# A nanobody against a Bacillota XRE family transcriptional regulator

The starting design was a 116-residue nanobody (VHH), modelled against a largely helical surface of an XRE family transcriptional regulator from Bacillota.

Target sequence: MSGVRNEKMYQLRLKMGLSQRQVAEAVGISQSSYAMIEGGHRHPRKEVEKKLADFFGVTVDELFFGRDNHGSRLEEGEPEGGGGGARGSPGD

Starting nanobody: EVQLVESGGGLVQPGRSLTLSCAASGFTISDYLLGWYRQAPGKQRELVAAIRGKFIVYADSVKGRFTISRDNAKNSIYLQMNSLRPEDTALYYCAAFNLYEELDYWGQGTQVTVSS

All structures and outcomes here were computed, not measured. Numbering runs sequentially along each chain and follows no antibody scheme.

The binder's Leu33, Tyr37, Phe97 and Leu99 gathered around target Met16, with Tyr37 also hydrogen bonding to its backbone. In CDR2, binder Phe55 lay against target Ala26, Val27, Asp54 and the target's own Phe55, while binder Arg52 reached the Asp54 backbone. Salt bridges joined binder Lys63, Glu102 and Asp104 to target Glu25, Lys8 and Lys15, respectively. Each trial was made on, and compared with, the best design so far, called the template.

## CDR2 beside target Asp54 and Phe55

F55W was predicted to be detrimental to binding, relative to the template. The larger CDR2 ring reached target Lys51 and hydrogen bonded to Asp54, but it left Val27. The pose shifted, and binder Val57 met target Leu18. The new contacts apparently did not make up for a poorer fit.

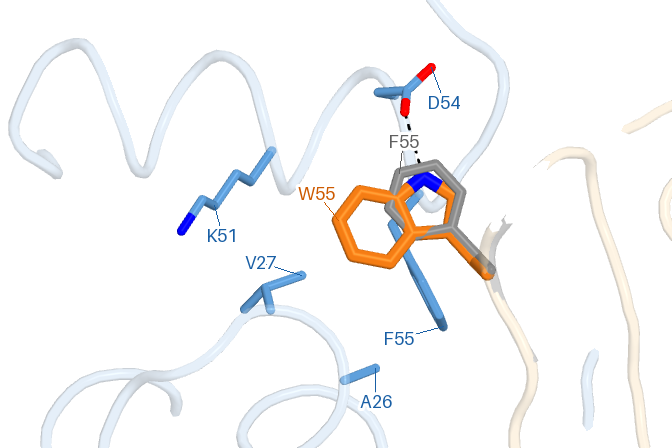
F55W near target Ala26, Val27, Lys51, Asp54 and Phe55 (blue), with the old side chain gray, the new one orange and the old binder laid onto the new pose. Each close-up shows one of several predicted models, with close polar atoms joined by dashes; the text counts only contacts that most of the models share.

Predicted binding after R52Y was sharply reduced. Arginine had hydrogen bonded to the backbone of target Asp54 and rested against Gly57; tyrosine did neither and leaned on target Phe55. As the pose moved, binder Val57 gained target Leu18, and binder Asp104 lost its packing against target Lys15. A rigid ring probably could not reproduce the reach of arginine's flexible hydrogen bond donor.

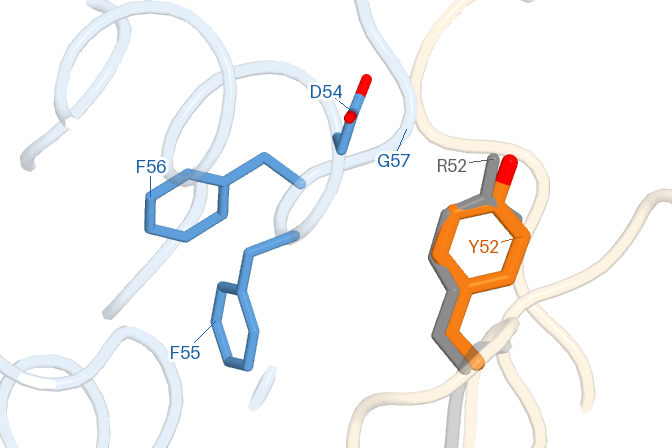
R52Y with target Asp54, Phe55, Phe56 and Gly57.

Weaker binding was computed for F55E. Glutamate kept only the contact with target Phe55, giving up Ala26, Val27 and Asp54, although binder Val57 met target Leu18 in the shifted pose. Lost nonpolar surface was a likely cause, perhaps compounded by a negative charge near target Asp54.

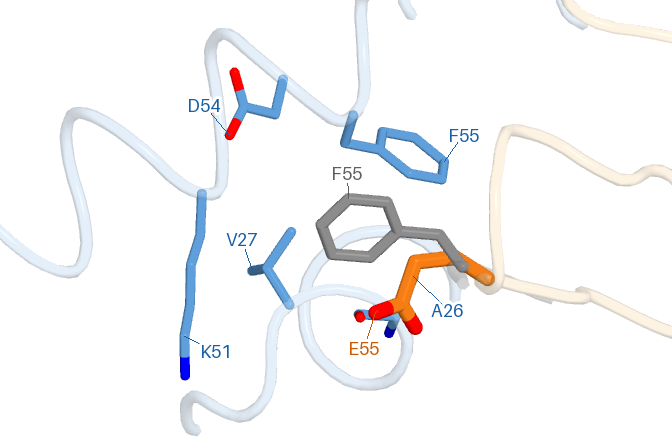
F55E among target Ala26, Val27, Lys51, Asp54 and Phe55.

## CDR3 at target Met16

F97D was expected to be strongly detrimental to binding. The CDR3 phenylalanine had rested on target Met16, and a short, charged aspartate is generally a poor partner for methionine. The variant could not be placed reliably on the target, so there were no new contacts to interpret.

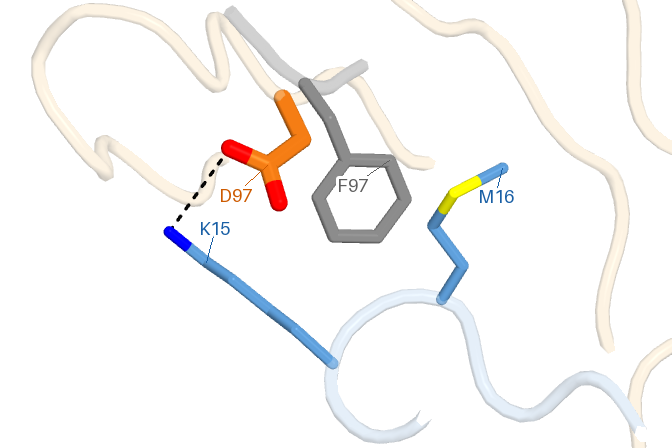
F97D with target Lys15 and Met16.

## CDR2 along target Gln22 to Val27

Modelled binding after A59S was essentially unchanged. Alanine had only grazed target Gln22, and serine did the same. The added hydroxyl seemed to find no useful partner at this edge of the interface, and the template kept alanine.

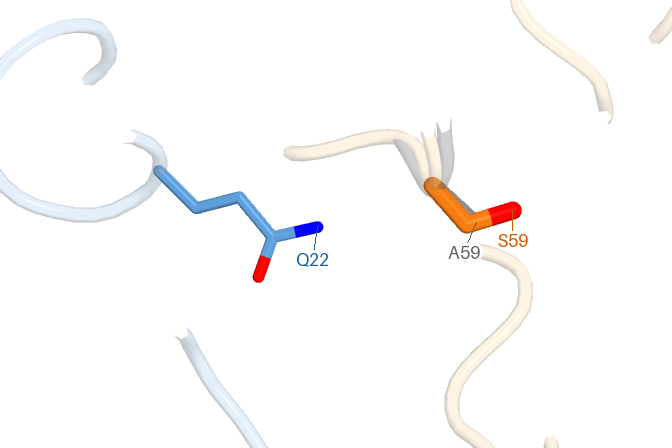
A59S beside target Gln22, with the old binder superposed on the new pose.

For F55S, the computation gave weaker binding. Serine still touched target Phe55 but no longer reached Ala26, Val27 or Asp54, and a new contact between binder Val57 and target Leu18 did not compensate. Since serine is uncharged, losing the ring appeared sufficient to do harm.

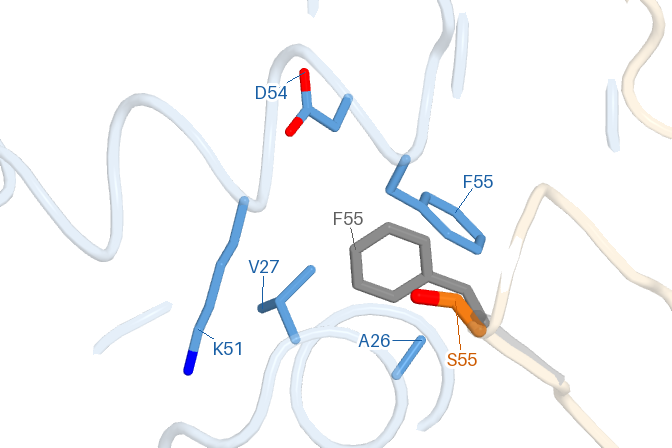
F55S with target Ala26, Val27, Lys51, Asp54 and Phe55.

F55Y was predicted to be about neutral for binding. Tyrosine lost target Ala26 but retained Val27, Asp54 and Phe55. This suggested that a six-membered aromatic ring suited the site and that a hydroxyl was tolerated. The starting design remained the template.

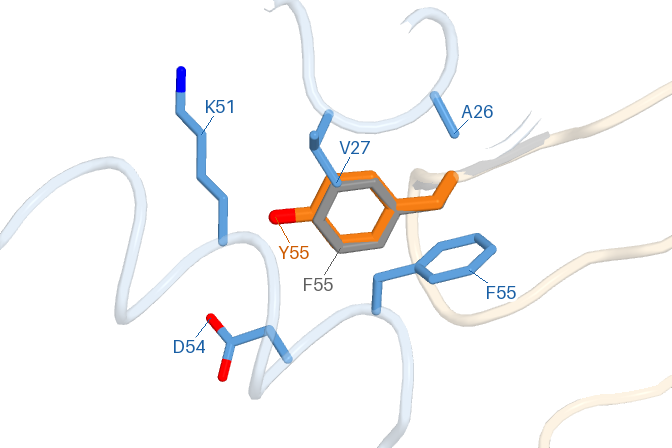
F55Y near target Ala26, Val27, Lys51, Asp54 and Phe55.

## The surface around target Met16, Leu18 and Phe55

Predicted binding after L33F was improved. Leucine at this CDR1 position had touched only target Met16, whereas phenylalanine also reached target Leu18 and Phe55. The larger ring plausibly covered more of this hydrophobic patch without sacrificing the original contact. L33F was carried into the template.

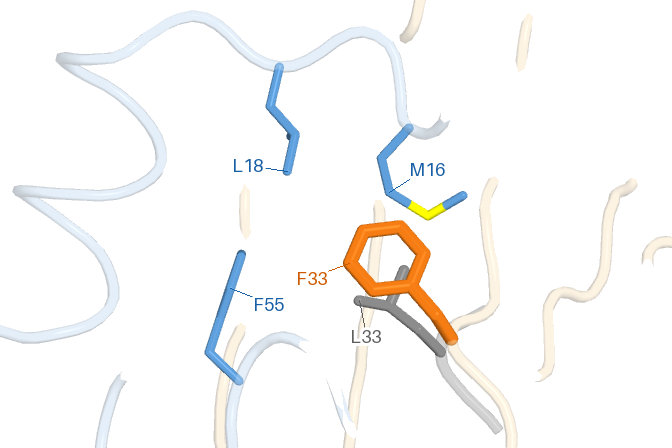
L33F with target Met16, Leu18 and Phe55.

Much weaker binding was computed for F55L. Like serine and glutamate at this CDR2 position, leucine held only target Phe55 and lost Ala26, Val27 and Asp54. Binder Arg52 now also touched target Phe55. Hydrophobicity alone seemed insufficient, with the length and flat face of the ring probably needed to span the site.

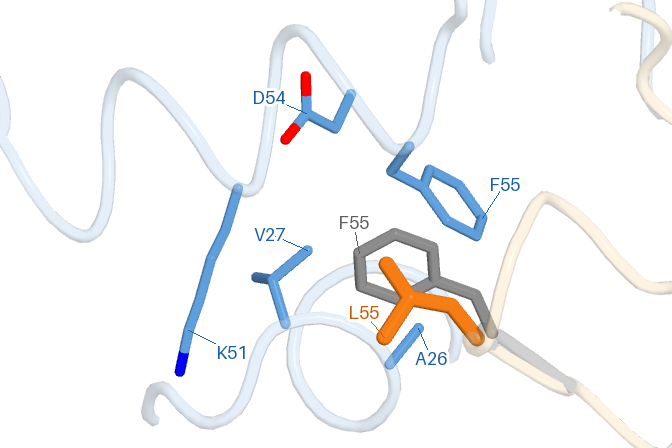
F55L among target Ala26, Val27, Lys51, Asp54 and Phe55.

F97R was expected to be highly detrimental to binding. In the current template, binder Phe97 lay against both target Lys15 and Met16, and arginine exchanged that packing for a hydrogen bond to the Lys15 backbone. Binder Tyr37 lost its hydrogen bond and packing with target Met16, and binder Leu99 left target Phe56. The ring may have helped to seat its neighbours too.

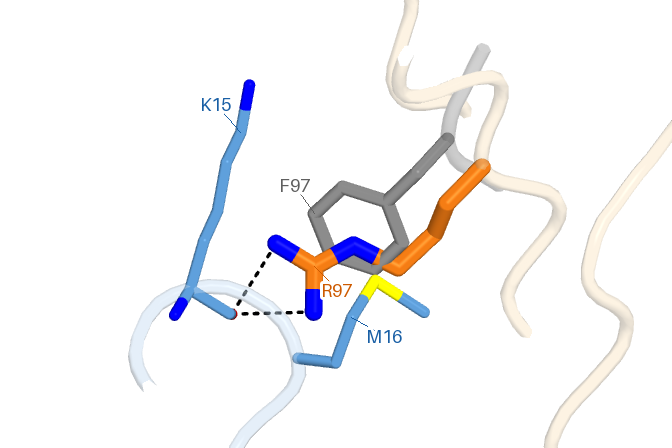
F97R beside target Lys15 and Met16.

Modelled binding after V57L was reduced. Both side chains at this CDR2 position touched target Gln22 and Phe55, but leucine traded Leu18 for Ala26. The compact, branched valine may have fitted the hydrophobic surface at target Leu18 more closely.

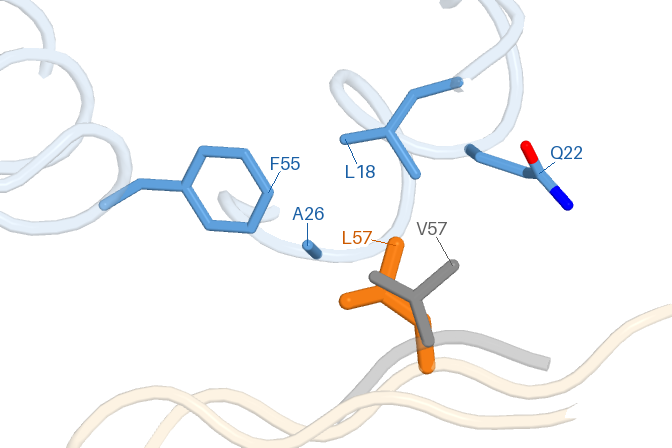
V57L with target Leu18, Gln22, Ala26 and Phe55.

## CDR2 and CDR3 at target Asp54 and Lys15

For G53L, the computation gave tighter binding. The CDR2 glycine had made no consistent target contact, while leucine settled against target Asp54. Binder Phe55 lost its contact with target Ala26, but the newly covered surface apparently outweighed this. G53L joined L33F in the template.

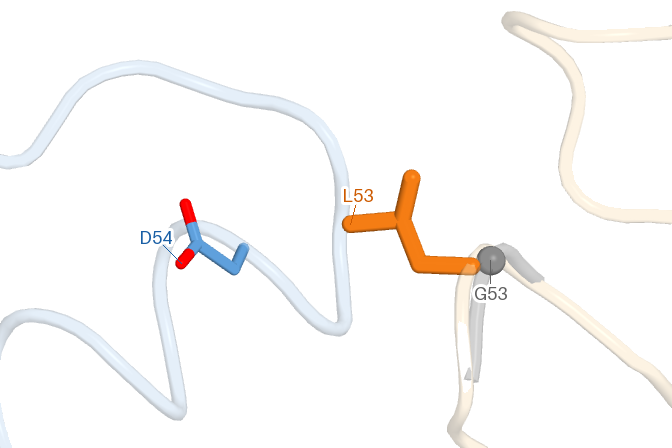
G53L beside target Asp54.

D104W was predicted to be roughly neutral for binding. The CDR3 aspartate only brushed target Lys15 in this template, whereas tryptophan hydrogen bonded to the Lys15 backbone and lay on Met16. In the shifted pose, binder Arg52 left target Gly57 to pack against target Phe55 and bond to its backbone, and binder Phe55 regained target Ala26. Binder Tyr37 and Val57, however, lost their packing against target Met16 and Leu18, respectively. Gains and losses seemed to cancel, and the substitution was not kept.

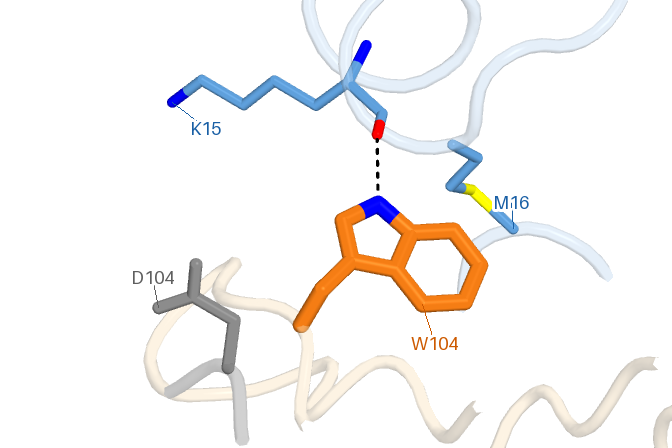
D104W with target Lys15 and Met16.

Predicted binding after F97Q was greatly reduced. Glutamine replaced the ring's packing against target Lys15 and Met16 with a hydrogen bond to the Lys15 backbone, and binder Tyr37 stopped packing against target Met16. Acidic, basic and neutral polar replacements had now all fared badly, pointing to loss of the nonpolar ring as the shared cause.

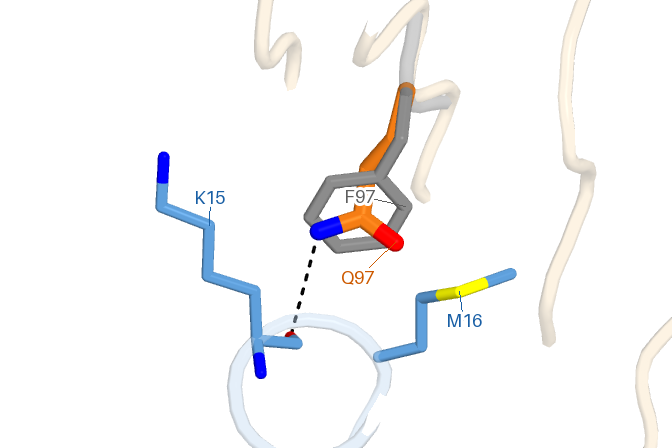
F97Q near target Lys15 and Met16.

Far weaker binding was computed for R52T. The short threonine lost the backbone hydrogen bond to target Asp54 and the contact with Gly57, and scarcely reached target Phe55. Binder Phe55 regained target Ala26, and binder Lys54 formed a salt bridge with target Asp54 but approached the like-charged target Lys50. As with tyrosine, the new contacts seemed unable to replace those of arginine.

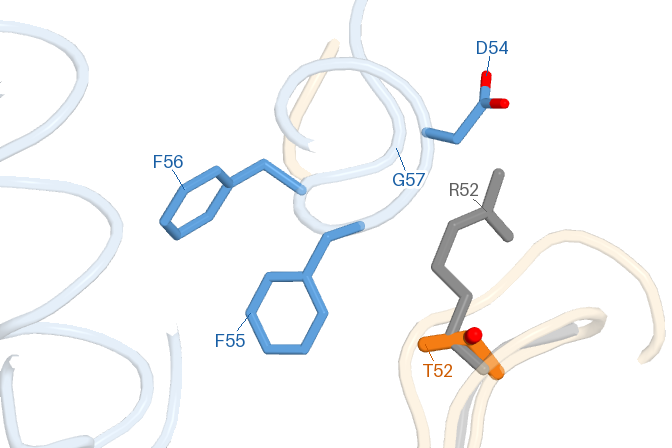
R52T with target Asp54, Phe55, Phe56 and Gly57.

L53F was expected to be detrimental to binding, relative to the template. Leucine had packed against target Asp54, but phenylalanine made only glancing contact despite its size. The rigid ring probably could not turn toward the target as leucine did.

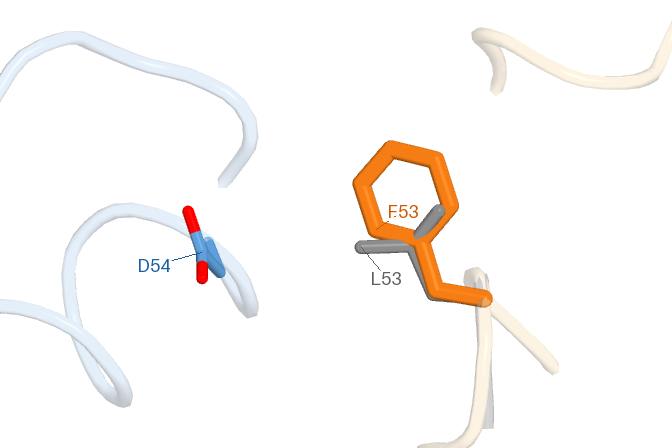
L53F beside target Asp54.

## CDR3 between target Leu12 and Gly57

Modelled binding after L99N was improved. Leucine had touched target Leu12, Lys15, Met16 and Phe56. Asparagine kept Leu12, gave up Met16, and hydrogen bonded to Lys15 and the Phe56 backbone. Next to it, binder Tyr100 moved from target Val58 and Glu62 to Thr59 and formed a backbone-to-backbone hydrogen bond with Gly57. Binder Phe55 also recovered target Ala26. The small amide probably satisfied polar groups that leucine could only cover, and L99N was kept.

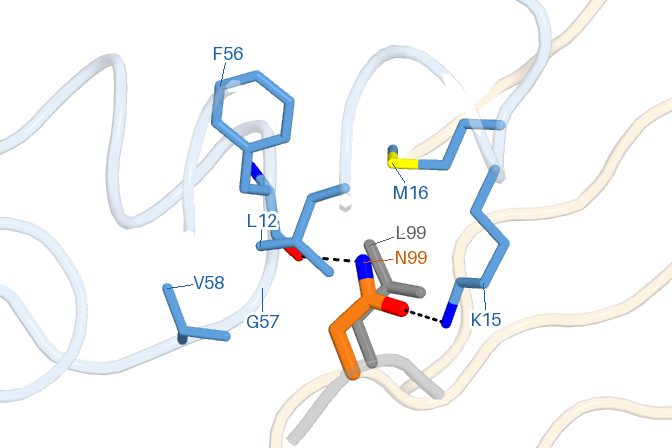
L99N with target Leu12, Lys15, Met16, Phe56, Gly57 and Val58.

## The whole interface

The best design was L33F+G53L+L99N, predicted to bind far better than the starting nanobody.

Final nanobody: EVQLVESGGGLVQPGRSLTLSCAASGFTISDYFLGWYRQAPGKQRELVAAIRLKFIVYADSVKGRFTISRDNAKNSIYLQMNSLRPEDTALYYCAAFNNYEELDYWGQGTQVTVSS

Its interface was modelled with confidence. It also included a hydrogen bond from the backbone of binder Tyr58 to target Gln22 and a salt bridge between binder Asp60 and target Arg21. Binder Lys63 and Glu102 kept their salt bridges but lay near like charges, target Arg21 and Glu62, respectively.

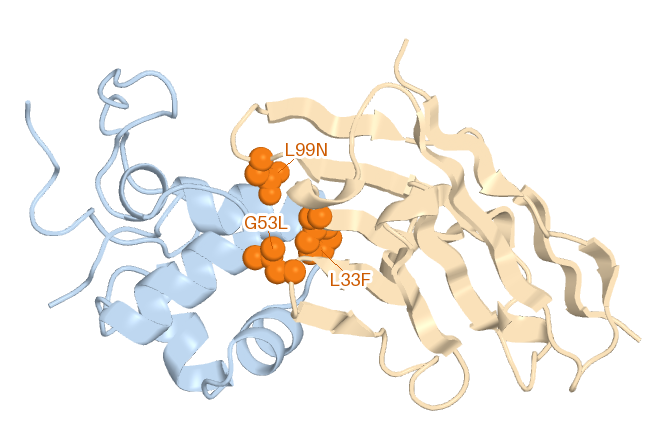
The final complex, with the target pale blue, the binder pale orange and the side chains changed from the start shown as orange spheres.

The predictions favored a binder that covered the target's hydrophobic surface with well-fitted rings: phenylalanine at binder positions 33 and 97 around target Met16, and phenylalanine or tyrosine at binder position 55 against target Val27, Asp54 and Phe55. Nearby on the binder, they preferred leucine at 53 and valine at 57. Polar side chains were favored where they reached the target backbone from Asp54 to Phe56, as binder Arg52 and Asn99 did. Binder positions 59 and 104 each tolerated the one substitution tried, without gain.

The predictions disfavored polar replacements for binder Phe97, nonaromatic residues or tryptophan at 55, tyrosine or threonine at 52, and bulk beyond leucine at 53 or valine at 57. A new hydrogen bond was no guarantee of improvement: it accompanied tighter predicted binding at binder position 99, but did not make up for lost phenylalanine packing at 55 or 97.